# Fitting a nanobody to a PknH-like domain

A phenylalanine on a strand of the target, a PknH-like extracellular domain-containing protein from Corynebacterium falsenii, lies where the starting nanobody's CDR1 and CDR3 loops meet. CDR3 continues across neighboring helices, while CDR2 rests against strands and loops. Binding has not been measured, and every structure and outcome here is a computed prediction.

Target sequence: MNKDSNLNEAILTPEDGPQGAEYFNVGATFNERQGAHPEDAQMFTQMASDTTFNPPECAGLYLSGADLIAMVARDPQKVSAVQYSVGGAGDNAAEPANPEDPAAQAEGDAAVEQPGTDTGADGATYSVVLSGSDSSPKVPQDIGACKTFTREYTQMSGARVMNFSTTPWDAGIDGADEHVAAEEKLDNVTVGGQDSDMPGIGETNYLIAGTVNGVYFQVVSLGKTASKDVVKELAQKQVDRLRG

Starting nanobody: DVQLVESGGGLVQPGGSLRLSCAASGRTFNLFIFGWFRQAPGKAREFVVAIDQFGRTKDAVSLEGRFTISRDNAKNTVYLQINSLRPEDTAVYYCASTFGLGGDGAYPEKFYFYWGQGTLVTVSS

Each trial mutates the best design so far, called the parent, and is compared with it.

## CDR1 and CDR2 along the target's strands

Trial 1 makes N30R in CDR1, and predicted affinity is essentially unchanged. Binder Asn30 lies against target Glu22 and hydrogen bonds to it. Arginine stays against Glu22, now with a backbone hydrogen bond, and also bonds to the backbone of target Gly87. The pose shifts, and binder Phe111 trades target Met47 and Ala66 for Gly65, so gains and losses may cancel. The mutation is not kept.

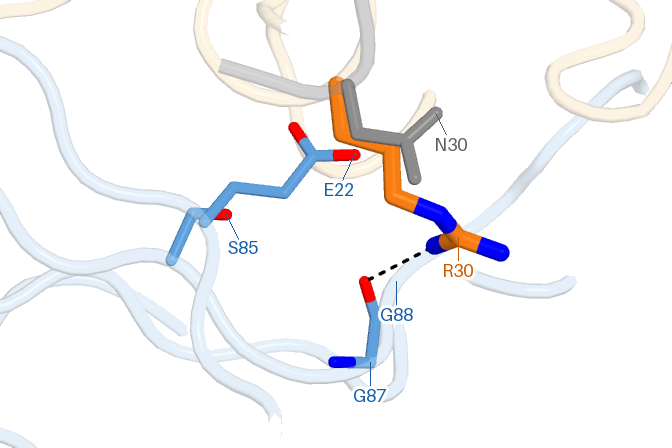
N30R beside target Glu22, Ser85 and Gly87, with the old side chain gray, the new one orange and target residues blue. Each close-up shows one of several predicted models, with close polar atoms joined by dashes; the discussion ignores those that don't recur across predictions.

With R27Y+Q53H in trial 2, predicted affinity falls. In the parent, Arg27 of CDR1 only grazes target Glu22, and Gln53 of CDR2 brushes a patch including target Thr125 and Leu222. Rings may fit less easily than these flexible side chains, but the variant has no reliable pose to show it.

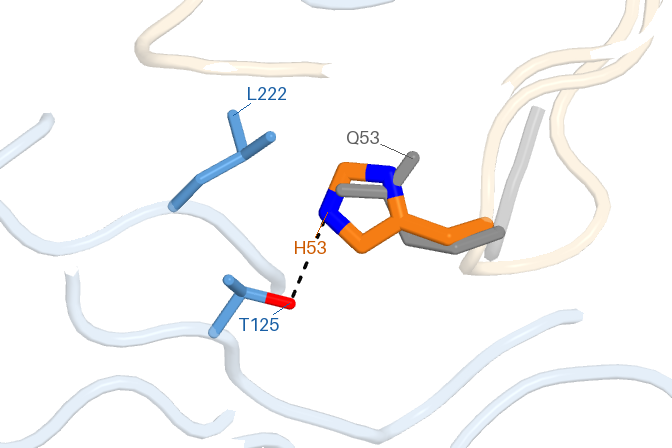
Q53H near target Thr125 and Leu222.

Trial 3, F54L in CDR2, comes out level in the prediction. Binder Phe54 covers target Gly123, Ala124, Thr125, Leu222 and Gly223. Leucine gives up Thr125 and Gly223 but holds the rest, suggesting that a smaller hydrophobic side chain can stand in for the ring. The parent is retained.

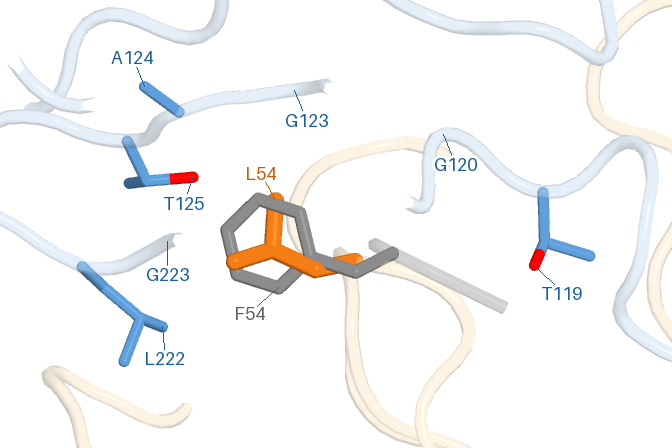
F54L among target Gly123, Ala124, Thr125 and Leu222.

Trial 4 combines L31V+F54Y and is expected to give a much weaker binder. The parent's Leu31 nestles among target Glu22, Tyr23, Phe24 and Ser85. Valine shortens that reach, while tyrosine adds a hydroxyl that needs water or a bonding partner. Either could be costly, and the new contacts cannot be assigned reliably.

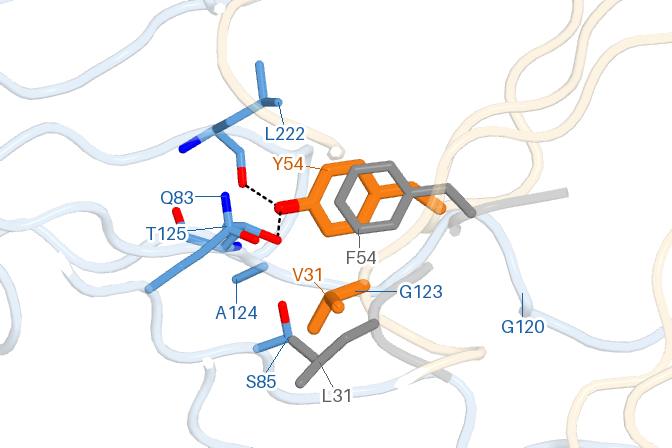
L31V+F54Y with target Gln83, Ser85, Thr125 and Leu222.

In trial 5, N30G+Q53E, predicted affinity falls sharply. Glycine removes the side chain that meets target Glu22 and may loosen CDR1. Glutamate introduces a charge near hydrophobic target Leu222. The variant's placement is uncertain, and the two effects cannot be separated.

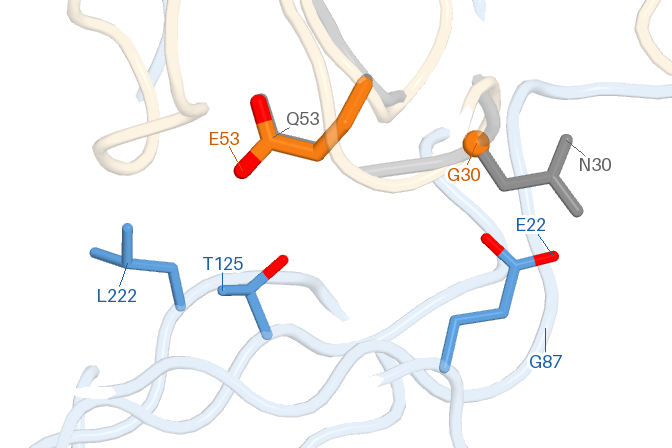
N30G+Q53E laid onto the parent's pose, near target Glu22, Gly87, Thr125 and Leu222.

Trial 6, F54V+K110R, comes out behind in the prediction. Valine offers less surface than Phe54 to the patch around target Leu222. In CDR3, arginine preserves the charge of Lys110, which lies against target Met43, but has a broader tip. With no dependable pose, the cause remains open.

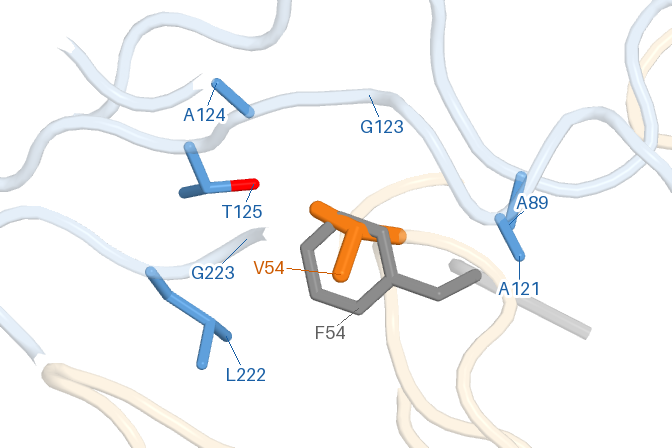
F54V near target Gly123, Ala124, Thr125 and Leu222.

The F32L variant of trial 7 is predicted to bind more weakly. Phe32 in the parent's CDR1 rests on target Phe24. Leucine is also hydrophobic, so the loss suggests that the ring's size or flat face matters, although the variant's own contacts are unresolved.

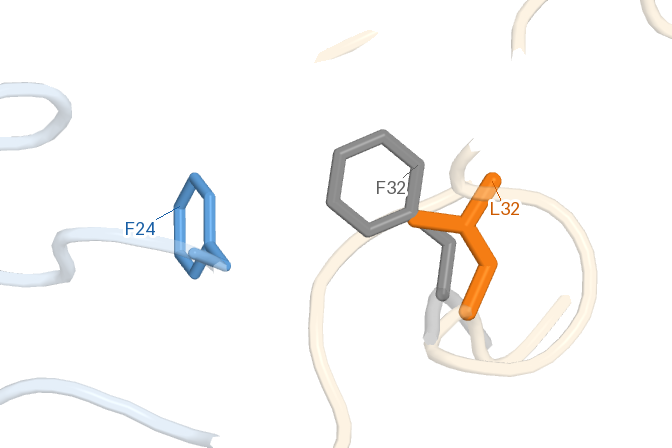
F32L beside target Phe24.

Trial 8 makes N30S+F54W, and predicted affinity drops. Serine may be too short to reproduce the hydrogen bond to target Glu22, and tryptophan may crowd the backbone around target Gly123 and Ala124. No trustworthy pose is available to check either inference.

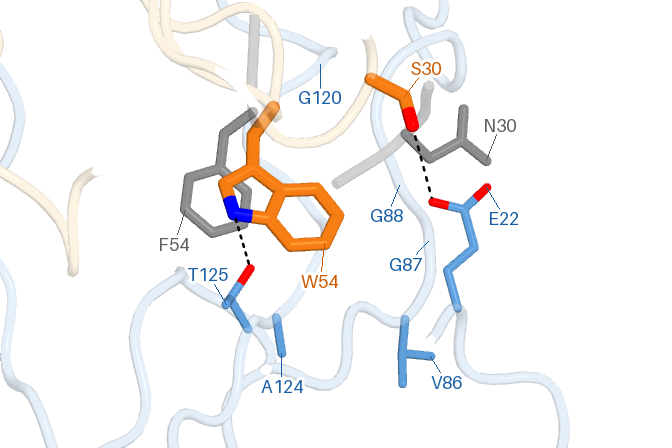
N30S+F54W with target Glu22, Gly87, Ala124 and Thr125.

## CDR2 and CDR3 at the target's loops and helices

Trial 9, F54V+F113E, comes out far behind in the prediction. Phe113 in the parent's CDR3 lies against target Phe30 and Ile69, both on helices. Glutamate would bring a charge to this oily surface, a plausible penalty. However, position 54 changes too, and the new arrangement is uncertain.

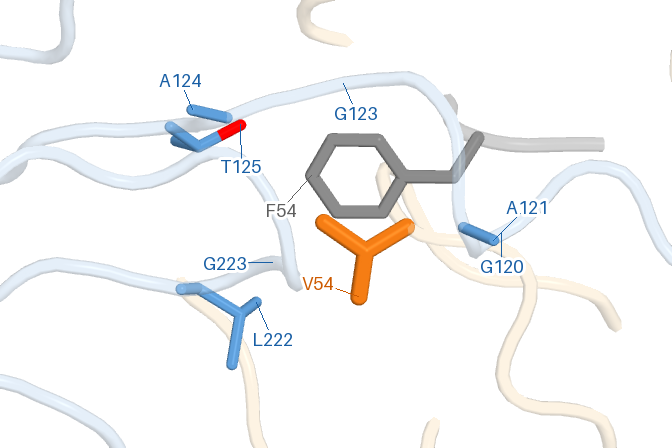
F54V beside target Ala121, Gly123, Thr125 and Leu222.

Trial 10 introduces R56F in CDR2, and predicted affinity falls steeply. Binder Arg56 leans on target Pro199 and forms a salt bridge with target Glu203. Phenylalanine could in principle meet the proline but cannot pair with the carboxylate. Losing that pairing is a likely cause, though no clear pose emerges.

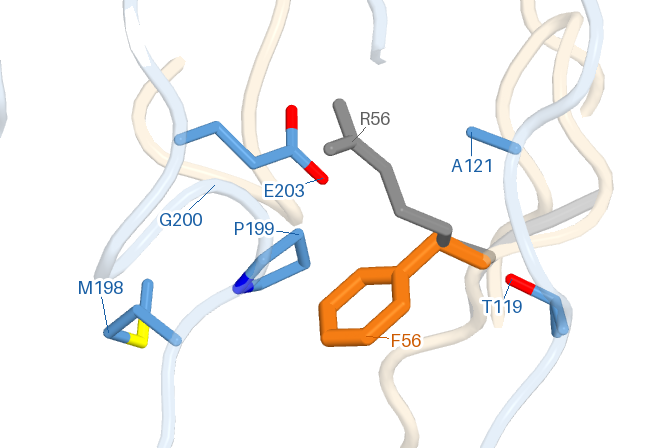
R56F laid onto the parent's pose, near target Met198, Pro199 and Glu203.

G103N, in trial 11, leaves predicted affinity about where it is. Gly103 in CDR3 only skims target Tyr62, Arg160 and Pro199. With asparagine, the position gains a backbone hydrogen bond to Tyr62, perhaps offset by the cost of drawing polar groups out of water. The mutation is not carried forward.

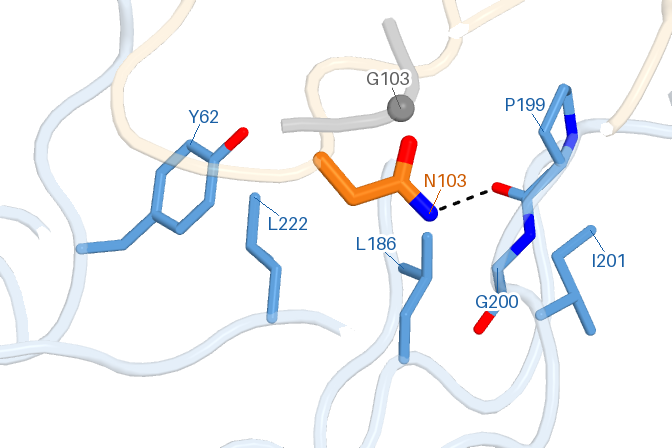
G103N near target Tyr62, Leu186 and Pro199.

Trial 12, R56A+Y107D, is expected to yield a weaker binder. Alanine cannot form the salt bridge to target Glu203, which fits the reading of trial 10. Tyr107 in CDR3 has no persistent target contact in the parent, but aspartate could still disturb its loop. The variant cannot be placed with confidence, and the starting design remains the parent.

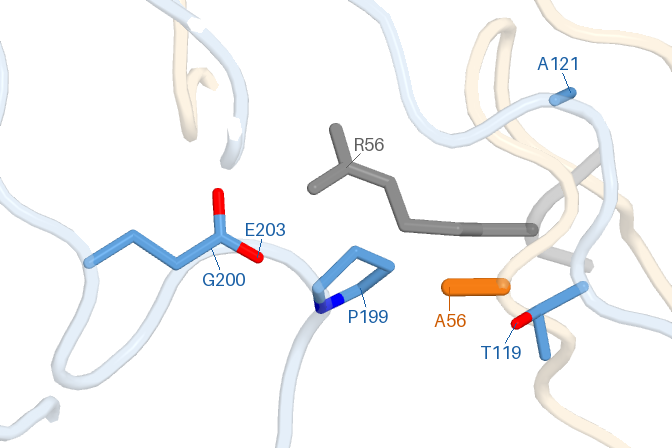
R56A near target Pro199, Gly200 and Glu203.

Trial 13 combines K58H+L101W, and predicted affinity rises. Leu101 in the parent's CDR3 meets target Ser64, Gly65, Leu68 and Gln83. Tryptophan keeps these neighbors and extends to target Val26, Ala81, Ser127 and Val129, filling space between helices and strands. Its ring NH, which leucine lacks, donates a hydrogen bond to the backbone of target Leu63.

Nearby, binder Phe99 gains target Phe30, and binder Phe111 exchanges target Met47 and Ala66 for Gly65. In CDR2, Lys58 rests on target Met198, whereas His58 only brushes it and Pro199. The contacts point toward tryptophan as the source of the gain, but neither mutation is tested alone. Both enter the new parent.

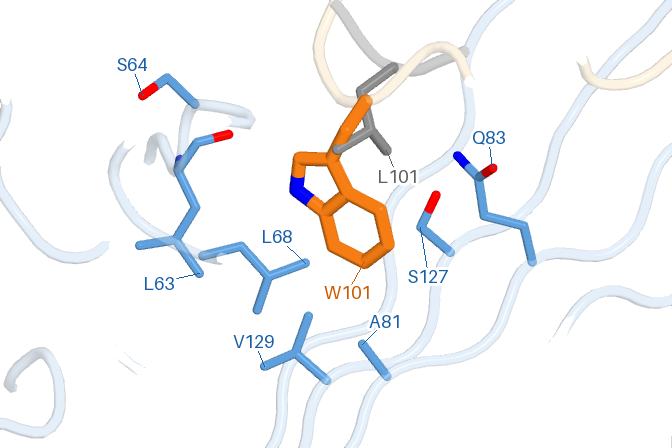
L101W among target Leu63, Leu68, Ala81, Gln83, Ser127 and Val129.

## CDR1 beside target Glu22

Trial 14 makes N30R on this parent, and the variant is predicted to bind more tightly. As in trial 1, arginine stays against target Glu22 and replaces asparagine's hydrogen bond with a backbone one. This time it also forms a salt bridge with target Asp118, which neutral asparagine cannot do. Binder Gly55 and Arg71 engage neighboring target Thr119, and binder Leu31 gains target Gln83, while binder Asn73 loses a hydrogen bond to target Ala89.

The mutation is kept. Its value evidently depends on the rest of the binder, perhaps because this parent lets arginine reach the acidic loop.

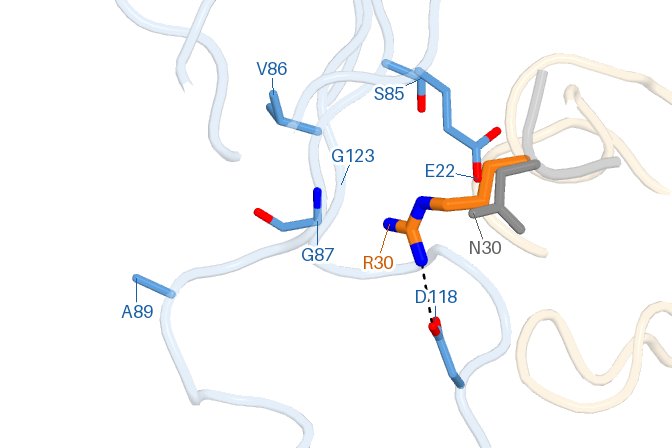
N30R with target Glu22, Gly87 and Asp118.

## The patches around target Leu222 and Phe30

Trial 15, F54V+F113A, comes out behind in the prediction. Valine keeps target Gly123, Ala124 and Leu222 but loses Thr125, Gly223 and a backbone hydrogen bond to Ala121. The parent's Phe113 touches target Phe30, Arg33 and Ile69, whereas alanine makes no lasting contact, probably because it is too short. Binder Arg30 also loses its salt bridge, and binder Phe32 and Gly55 part from target Phe24 and Thr119, respectively. The parent stays.

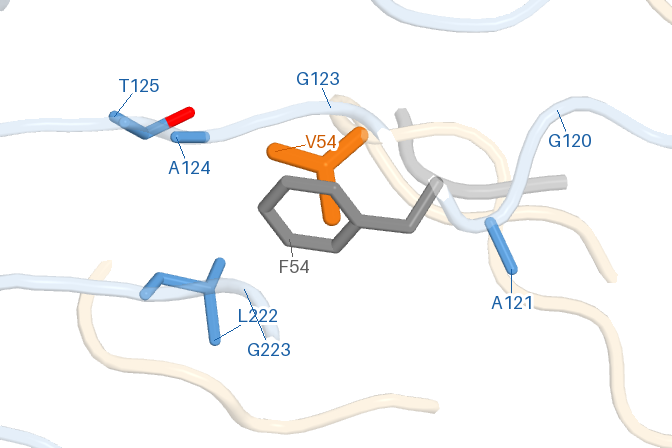
F54V with target Ala121, Gly123, Ala124 and Leu222.

Trial 16, F54V+F113L, comes out ahead in the prediction. Leucine holds target Phe30 and Arg33, trades Ile69 for Gln34, and adds a backbone hydrogen bond to Arg33. The pose shifts, leaving Val54 against only target Leu222. Binder Arg27 settles on target Glu22, and framework Phe47 meets target Met156. Binder Arg30 leaves target Glu22 and Asp118 for Gly87, while binder Leu31 loses target Phe24.

Trials 15 and 16 differ only at position 113, so leucine is favored over alanine, presumably because it can reach the helix. Whether it would surpass phenylalanine without F54V is untested. Both mutations are kept.

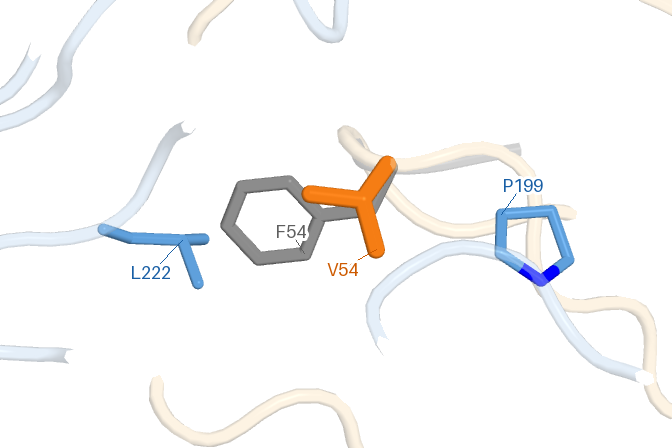
F54V near target Pro199 and Leu222, with the parent laid onto the new pose.

## The interface as a whole

The best design carries N30R+F54V+K58H+L101W+F113L. It is expected to be a much stronger binder than the starting nanobody, although its modelled interface is only moderately certain.

Final sequence: DVQLVESGGGLVQPGGSLRLSCAASGRTFRLFIFGWFRQAPGKAREFVVAIDQVGRTHDAVSLEGRFTISRDNAKNTVYLQINSLRPEDTAVYYCASTFGWGGDGAYPEKFYLYWGQGTLVTVSS

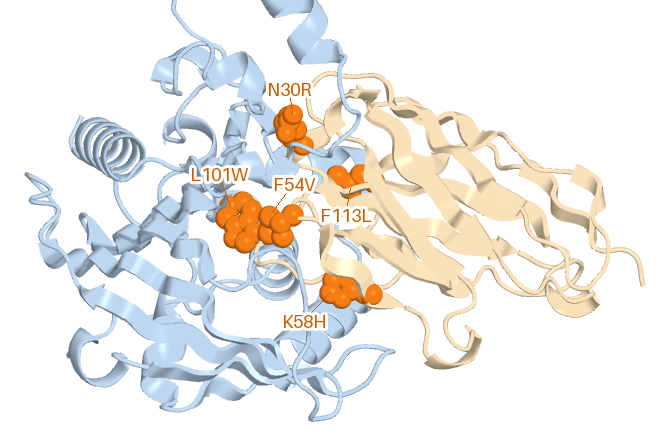
The final complex, with the target pale blue, the binder pale orange and side chains that differ from the start as orange spheres.

The predictions favor an interface built around a hydrophobic CDR3. Trp101, gained together with His58, fills the space by target Leu68 and Val129 and bonds to the backbone. Phe99 and Phe111, both unvaried, flank target Ile69. Position 113 suits a sizeable nonpolar side chain against target Phe30, and variants with alanine or glutamate there fall behind.

In CDR1, the predictions favor an aromatic residue at 32 against target Phe24 and, less certainly, leucine at 31. Arginine at 30 helps in the K58H+L101W background, though its salt bridge is absent from the final pose. In CDR2, position 54 accepts phenylalanine, leucine or, alongside Leu113, valine, while tyrosine and tryptophan appear only in pairs predicted to bind more weakly. Arginine is favored at 56, even though it ends up against target Met198 and Pro199 without its original salt bridge.

The changes the predictions most discourage are replacing binder Arg56, removing the ring at 32, and leaving the target's hydrophobic helical patch uncovered or facing a negative charge.